# Substitutions in a minibinder against a Sel1 repeat protein

The binder covers a largely helical surface of a Sel1 repeat family protein from Nitrospiraceae, where a patch of leucines and aromatic rings is bordered by amides and charged side chains. The 81-residue minibinder meets it mainly with its first and fourth helices and nearby loops.

Target: MQLRFLIPLVLSVVSLTLPAWADFQAGMNAKNRGDFEKALREWQPLAEQGDARAQFYLGLLHQNGDGIPQSNEKAREWYEKSAAQGEANAQFYLGLLSAFGQGGPIDLVQAYMWYSLAAENGHPRGALNRSDLARQMKPAQITEAQKRAKEWKTRTPGL

Starting binder: LRRRRAIARLMKRLREFRARNGDDLEAFFRQARRDLEDSDSDEDSEEDLEVGELALREYRKAKRRGEDYDIYEIFDLAANR

In silico complex, binder last:
Amino acid sequence: MQLRFLIPLVLSVVSLTLPAWADFQAGMNAKNRGDFEKALREWQPLAEQGDARAQFYLGLLHQNGDGIPQSNEKAREWYEKSAAQGEANAQFYLGLLSAFGQGGPIDLVQAYMWYSLAAENGHPRGALNRSDLARQMKPAQITEAQKRAKEWKTRTPGL
Amino acid sequence: LRRRRAIARLMKRLREFRARNGDDLEAFFRQARRDLEDSDSDEDSEEDLEVGELALREYRKAKRRGEDYDIYEIFDLAANR
């Protein structure tokens, strides 16, 4: 049985330590164990480097106060960076924050805008939530929300 | 809009509960129910109680299905029922 097999395995391990996938998954594993301090340590540097998934999950840690003091403002900051890269979960959660007045007043126009963007990026509940909001909104509010989504996309290249 | 304001109030209660008690959502919903049943019976308390019970039901459904919804998603499901 062959030392040759071990040499390719060692190279594969080195390859795995370079991609952000290994560090991102370590954060997921830690979160699933409830080790939020480790999840934070794994995701913080990835989020600072622009990994949209890590930015979304770092936002969740702030939102819930998991391993870090709770802050809707910090959660929004991370979600906005993630949303700017088309991460549909971050866009959907910005909608939730607006719809439930977390870190500010309830803002149905802003929530509608975010749910629309999330739906465009494939979030499974974006269109449904947008429709649910529309029942509580005047036509002028919907028009304003659509205008904001268009302006936001203009300011956010790549969307 | 009344249900969304109830969710906002429940989320404030949850933040306060977590600061003292950690992240036991079953315990949170039971404590919130007790507190709301003991408070003055007004429209806000009644709506908060109703939404809290809907959210607890959605939370238990998600657990039985092995679905990993966080609490904001649970409240969103409750808001849309």

Every structure and outcome here comes from computation, and none from an assay. Each candidate is built on and compared with the current lead, initially the starting binder. Substitutions are always in the binder.

## Arg4Gln/Arg18Phe

The predicted effect of Arg4Gln/Arg18Phe is strongly negative. In the lead's first helix, Arg4 rests on target Ala99 and Phe100, and Arg18 hydrogen-bonds to target Asn64. Phenylalanine cannot make that bond, but without a reliable model of this complex, neither substitution can be singled out.

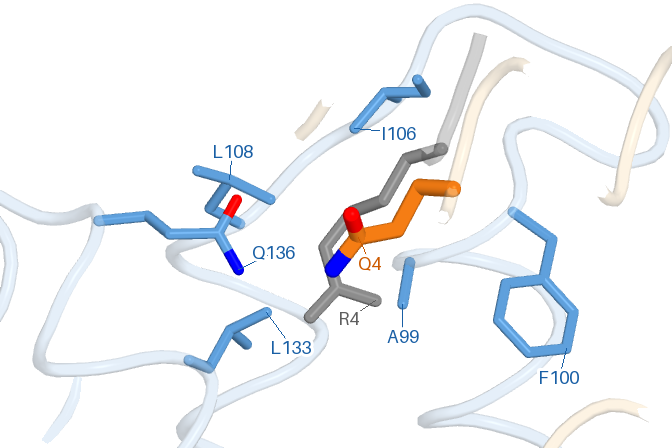
Arg4Gln near target Ala99 and Phe100, with the old side chain gray, the new one orange and target residues blue. Dashes in these pictures mark polar contacts in a single prediction; the text follows the consensus of the predictions, so the two can differ.

## Glu73Asp/Leu77Phe

Glu73Asp/Leu77Phe is predicted to destabilize the complex severely. On the fourth helix, Glu73 contacts target Tyr93 and forms a salt bridge with target Arg125, which Leu77 only grazes. Shorter reach or added bulk could be responsible; the new placement is too uncertain to tell.

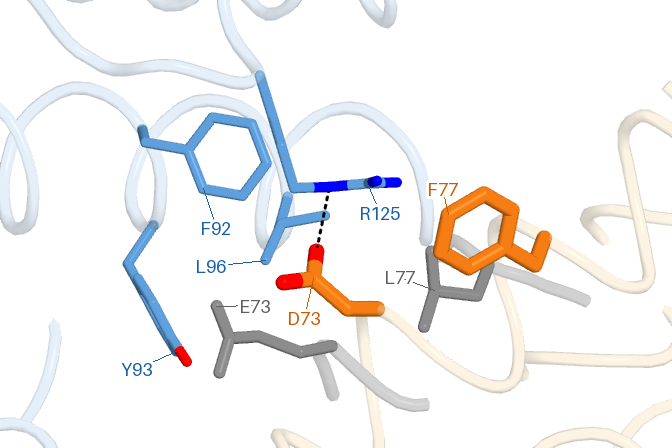
Glu73Asp/Leu77Phe with target Tyr93 and Arg125.

## Asp70His/Leu77Val

With Asp70His/Leu77Val, predicted binding is weaker. Loop residue 70 trades its hydrogen bond to target Tyr93 for one to Asn64, while Val77 stays peripheral. Nearby, binder Tyr72 loses target Leu97 and Gln102, so the cost may be indirect.

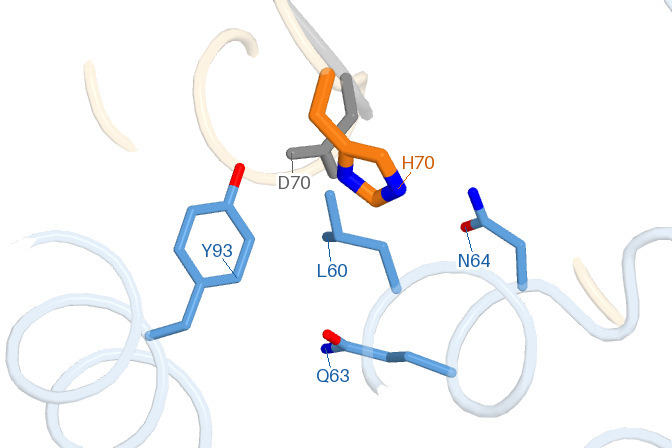
Asp70His with target Leu60, Asn64 and Tyr93.

## Phe75Leu/Asn80Tyr

Phe75Leu/Asn80Tyr is predicted to be very damaging. In the lead, Phe75 just brushes target Phe100, and Asn80, near the binder's end, hydrogen-bonds to target Asn129. Tyrosine may fit poorly there, though no dependable structure shows it.

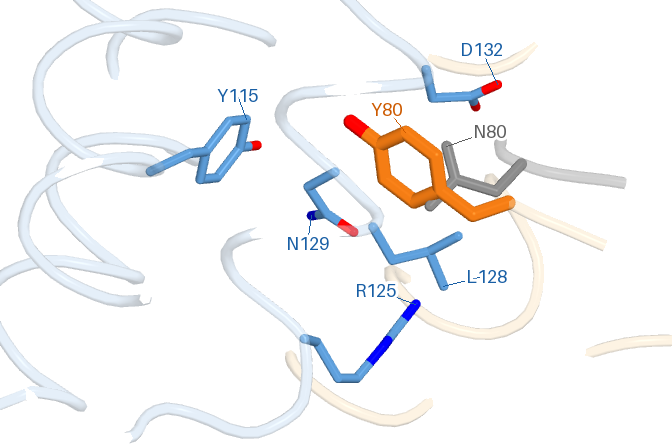
Asn80Tyr with target Arg125, Asn129 and Asp132.

## Arg15Asn/Asn80His

Arg15Asn/Asn80His is expected to enhance affinity and becomes the current lead. Asn15, on the first helix, stays against target Gln70 but gives up arginine's hydrogen bond to Gln102. His80 keeps the bond to target Asn129 and adds packing on Asp132, a plausible benefit of a polar ring, although the two substitutions share the credit.

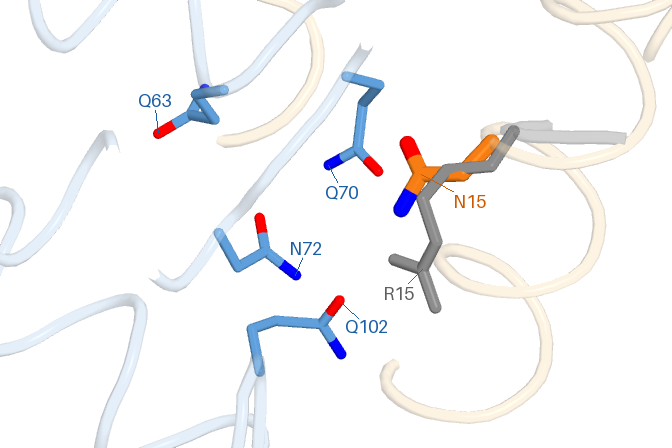
Arg15Asn with target Gln70 and Gln102.

## Arg64Ala/Tyr72Pro

The predicted effect of Arg64Ala/Tyr72Pro is negative. Binder position 64, on the third helix, has no lasting target contact either way. Tyr72, on the fourth, packs against target Gln63, Leu97 and Gln102 and hydrogen-bonds to target Asn72 and Gln102. Proline reaches only Gln63 and Tyr93, and binder Asp70 loses its bonds to target Gln63 and Asn64, suggesting local disruption.

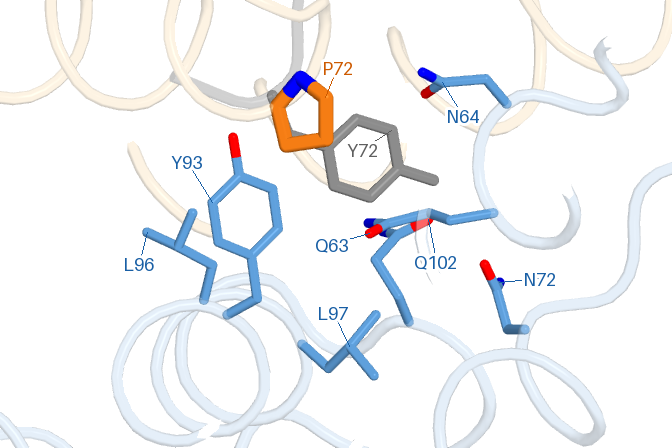
Tyr72Pro with target Gln63, Tyr93 and Leu97.

## Ile71Leu/Tyr72Ser

Ile71Leu/Tyr72Ser is expected to reduce affinity. Position 71 loses a marginal contact with target Asn64, and Ser72 offers a hydrogen bond to target Gln63 in place of tyrosine's broad packing. A small polar side chain probably leaves this hydrophobic patch poorly covered.

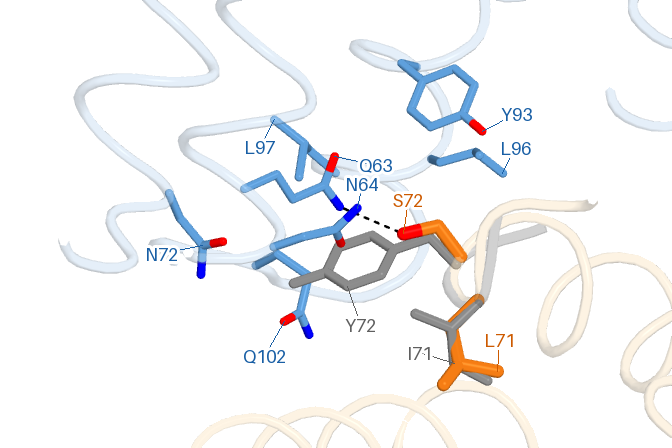
Ile71Leu/Tyr72Ser with target Gln63, Asn64 and Leu97.

## Tyr72Trp

Predicted binding is weaker with Tyr72Trp. The indole reaches target Leu96 and Phe100 but loses Leu97 and tyrosine's hydrogen bonds, while binder Asp70 lets go of target Gln63 and Tyr93. The larger, rigid ring may crowd its neighbors.

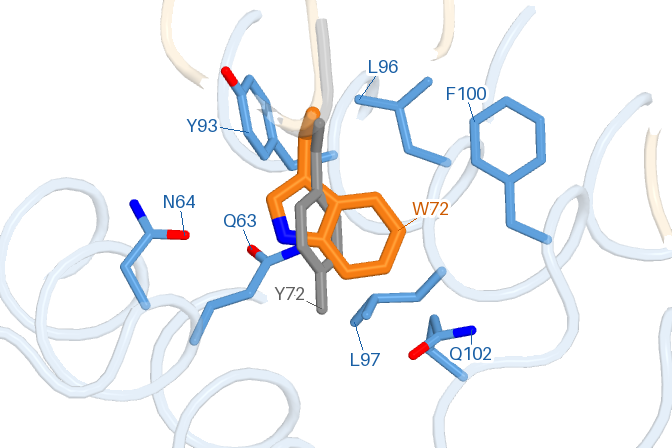
Tyr72Trp with target Leu96, Leu97 and Phe100.

## Arg4Tyr/Asp70Ser

Arg4Tyr/Asp70Ser is predicted to be tolerated, without displacing the lead. Tyr4 stays on target Phe100 and exchanges arginine's polar links to Asp132 and Gln136 for packing on Leu108 and Leu133. Ser70 hydrogen-bonds to target Tyr93 instead of Gln63 and Asn64. A gain and a loss may cancel, or both may be neutral.

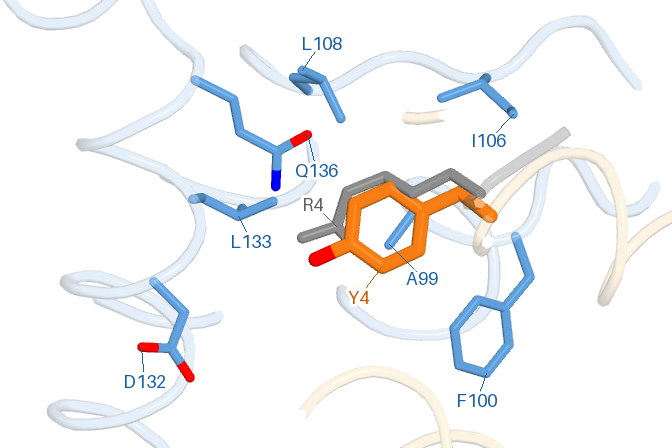
Arg4Tyr with target Phe100, Leu108 and Leu133.

## Tyr72Met

Tyr72Met is predicted to stabilize the complex and is carried forward. Methionine gives up tyrosine's hydrogen bonds, but keeps target Leu97 and Gln102 and adds Leu96 and Phe100. A flexible nonpolar chain apparently fits this patch better than either aromatic ring.

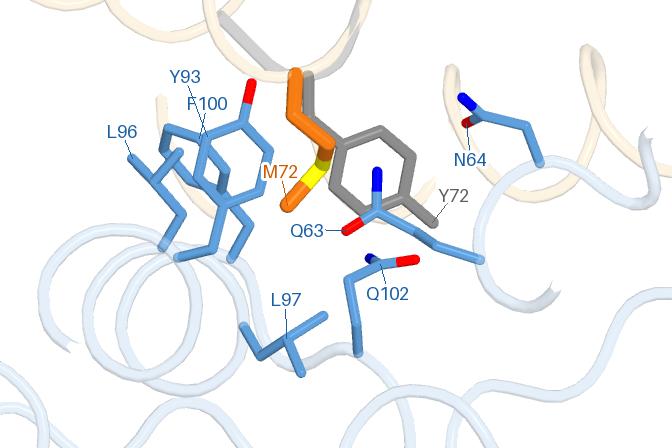
Tyr72Met with target Leu96, Leu97, Phe100 and Gln102.

## Asp70Glu/Glu73Ser

Asp70Glu/Glu73Ser is predicted to be damaging. Glu70 retains the bonds to target Gln63 and Asn64 and adds one to Tyr93. Ser73, however, loses target Tyr93 and has only a hydrogen bond to Arg125 in place of the salt bridge, making it the likelier liability.

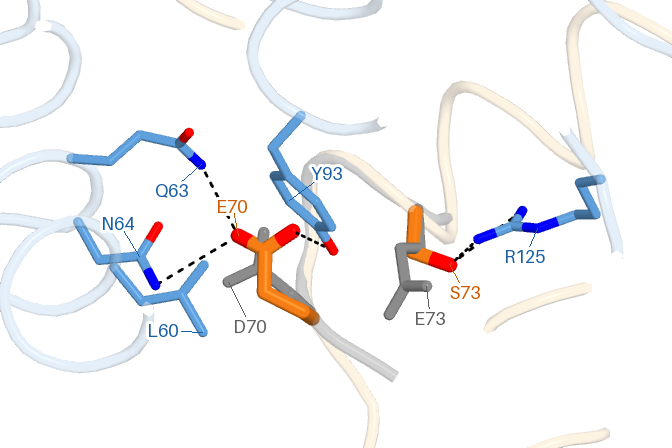
Asp70Glu/Glu73Ser with target Asn64, Tyr93 and Arg125.

## Arg4Tyr/Ala79Leu

For Arg4Tyr/Ala79Leu the predicted effect is positive, and this candidate becomes the lead. Tyr4 replaces arginine's polar links with packing on target Ala99 and Leu133, still touching Phe100. Leu79 presents a larger side chain than alanine to that same ring, which binder Phe75 now also engages. Better burial of Phe100 is a reasonable explanation, but neither substitution is tested alone.

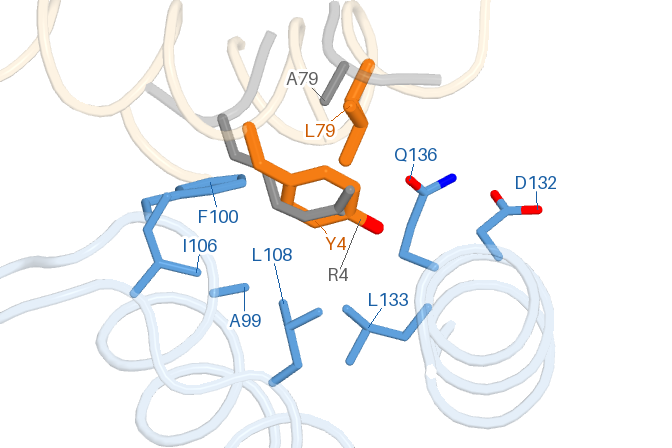
Arg4Tyr/Ala79Leu with target Ala99, Phe100 and Leu133.

## Met72Val

Predicted binding is essentially unchanged by Met72Val, so methionine stays. Valine keeps target Tyr93, Leu96 and Phe100 while losing Gln63, Leu97 and Gln102. Covering the middle of the patch with an aliphatic group seems sufficient.

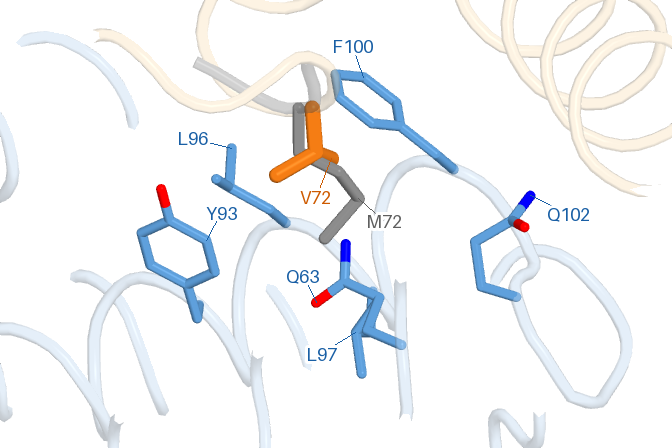
Met72Val with target Tyr93, Leu96 and Phe100.

## Asn15Ser/Phe75Lys

Asn15Ser/Phe75Lys is expected to reduce affinity sharply, and yields no trustworthy binding arrangement. In the lead, Asn15 lies against target Gln70 and Phe75 against target Phe100. Putting a charge into the hydrophobic cluster is the more obvious suspect, though serine may contribute.

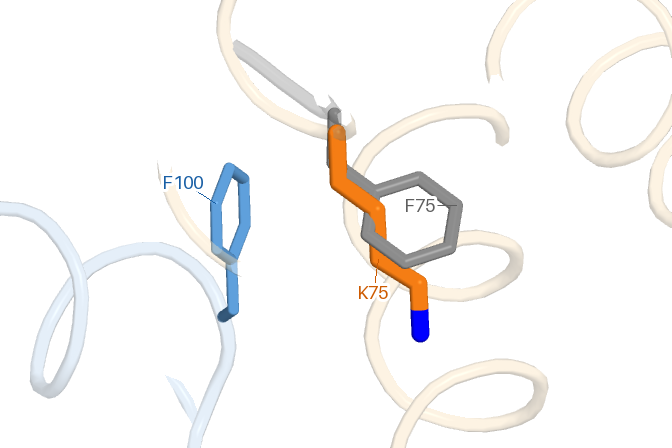
Phe75Lys beside target Phe100.

## Leu1Phe/Ala8Ile

Predicted binding is much weaker with Leu1Phe/Ala8Ile. The terminal residue moves from target Leu108 to Arg135 and Gln136, keeping its backbone hydrogen bond. Ile8 packs on target Ile106, which alanine scarcely reaches. Farther away, binder Arg18 and Asp70 both lose their bonds to target Asn64. Added bulk may shift the first helix, but the contacts do not fully explain so large a drop.

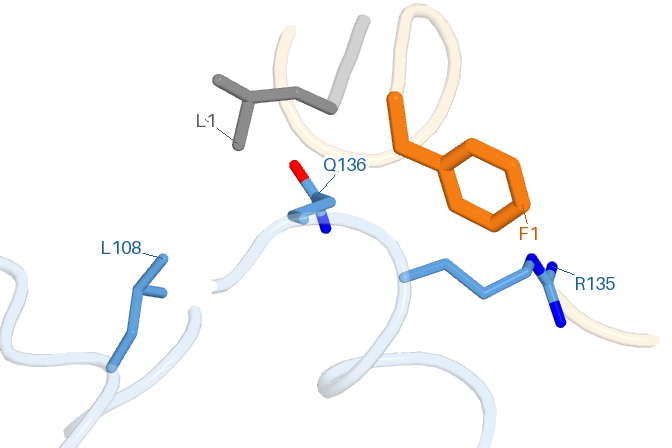
Leu1Phe with target Leu108, Arg135 and Gln136.

## Glu73Tyr

The predicted effect of Glu73Tyr is neutral, and the lead keeps glutamate. The ring packs against target Phe92, Tyr93 and Arg125, apparently compensating for the lost hydrogen bond and salt bridge. Reaching this surface may matter more than carrying a charge.

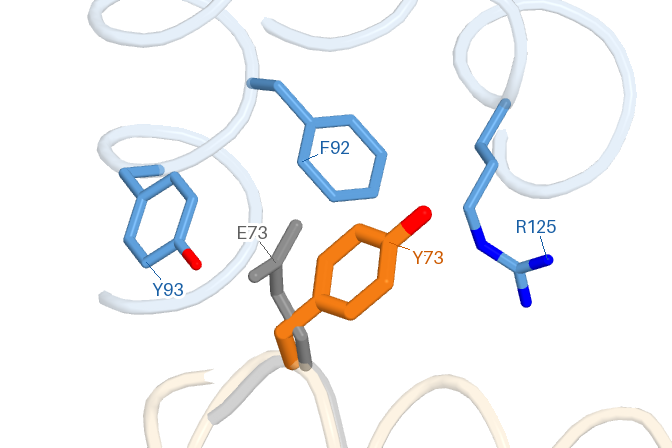
Glu73Tyr with target Phe92, Tyr93 and Arg125.

## Arg18Leu/Asp23Phe

Arg18Leu/Asp23Phe is predicted to destabilize the complex. Replacing loop residue Asp23 removes a like charge near target Asp66, but Phe23 hardly meets the target, and Leu18 loses arginine's hydrogen bond and packing with target Asn64. This polar edge seems to offer hydrophobic groups little.

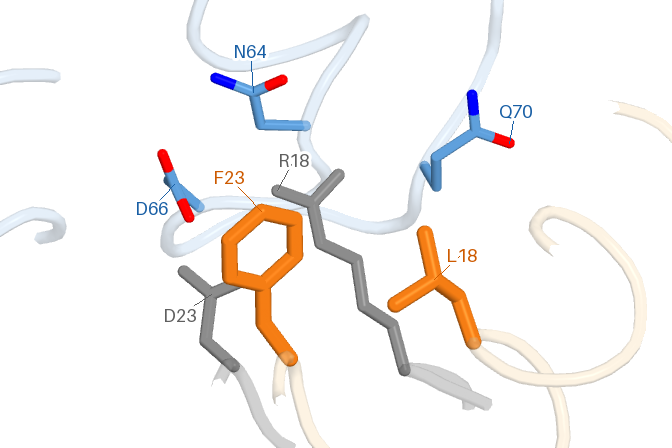
Arg18Leu/Asp23Phe with target Asn64, Asp66 and Gln70.

## Asp70Glu

Asp70Glu alone is predicted to be tolerated, and is not adopted. Glutamate keeps target Asn64 and swaps Gln63 and Tyr93 for Leu60 and a salt bridge with Lys31, while binder Glu73 loses its bridge to target Arg125. This even trade points further toward Ser73 as the cost in Asp70Glu/Glu73Ser.

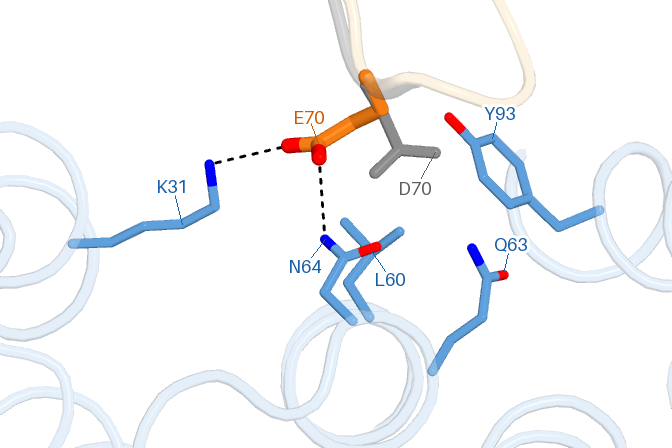
Asp70Glu with target Lys31, Leu60 and Asn64.

## Asn15Gln/Asp70Ile

Asn15Gln/Asp70Ile is expected to reduce affinity. Gln15 gains a hydrogen bond to target Gln70. Ile70 packs on target Leu60 and Tyr93 but cannot replace aspartate's bonds to Gln63 and Asn64, and binder Arg18 also releases Asn64. Leaving these amides without their partners probably outweighs the gain.

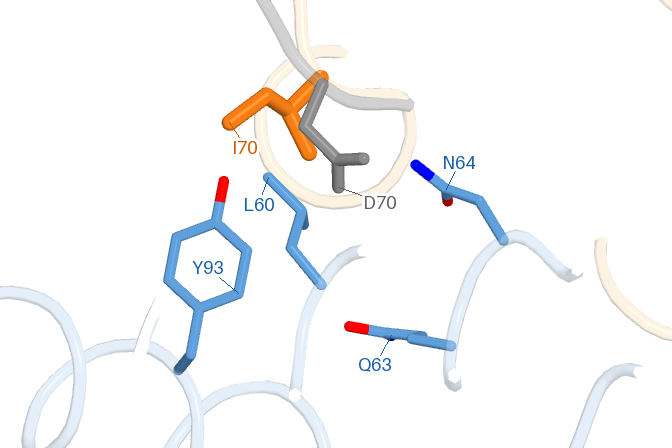
Asp70Ile with target Leu60, Gln63, Asn64 and Tyr93.

## The final design and what the target wants

The best design carries Arg4Tyr/Arg15Asn/Tyr72Met/Ala79Leu/Asn80His. Its predicted binding is much stronger than the starting binder's, and its interface is modelled with confidence.

Final binder: LRRYRAIARLMKRLNEFRARNGDDLEAFFRQARRDLEDSDSDEDSEEDLEVGELALREYRKAKRRGEDYDIMEIFDLALHR

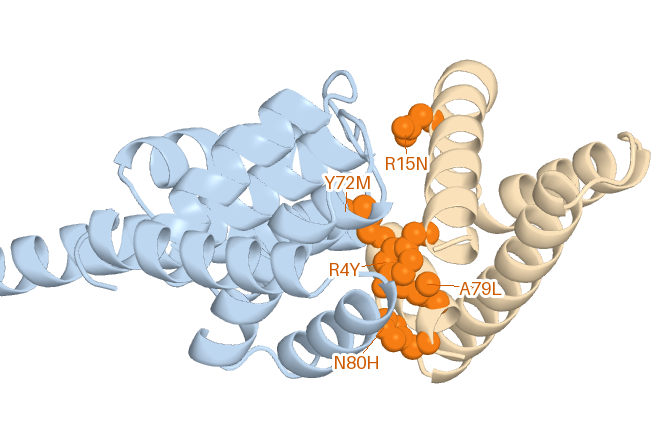
The final complex, with the target pale blue, the binder pale orange and substituted side chains as orange spheres.

The predictions favor nonpolar coverage of target Leu96, Leu97 and Phe100. The clearest evidence is at binder position 72, where methionine or valine suits, tyrosine and tryptophan do less well, and candidates with proline or serine lose ground. Binder Tyr4, Ile7, Phe75 and Leu79 complete the enclosure of Phe100.

Around that center, the models favor polar partners: binder Arg18 and an acid at 70 for target Asn64, and binder His80 for target Asn129 and Asp132. Position 73 appears to need a side chain long enough to reach target Tyr93 and Arg125, either glutamate or tyrosine. Binder Asp68 and Asp76 form salt bridges with target Lys31 and Arg125, respectively, but are never varied.

The predictions argue against hydrophobic replacements at binder 18 and 70, shortening 73, leucine or lysine at 75, tyrosine at 80, and extra bulk at 1 and 8. Each of these warnings comes from paired substitutions, so the individual blame remains an inference.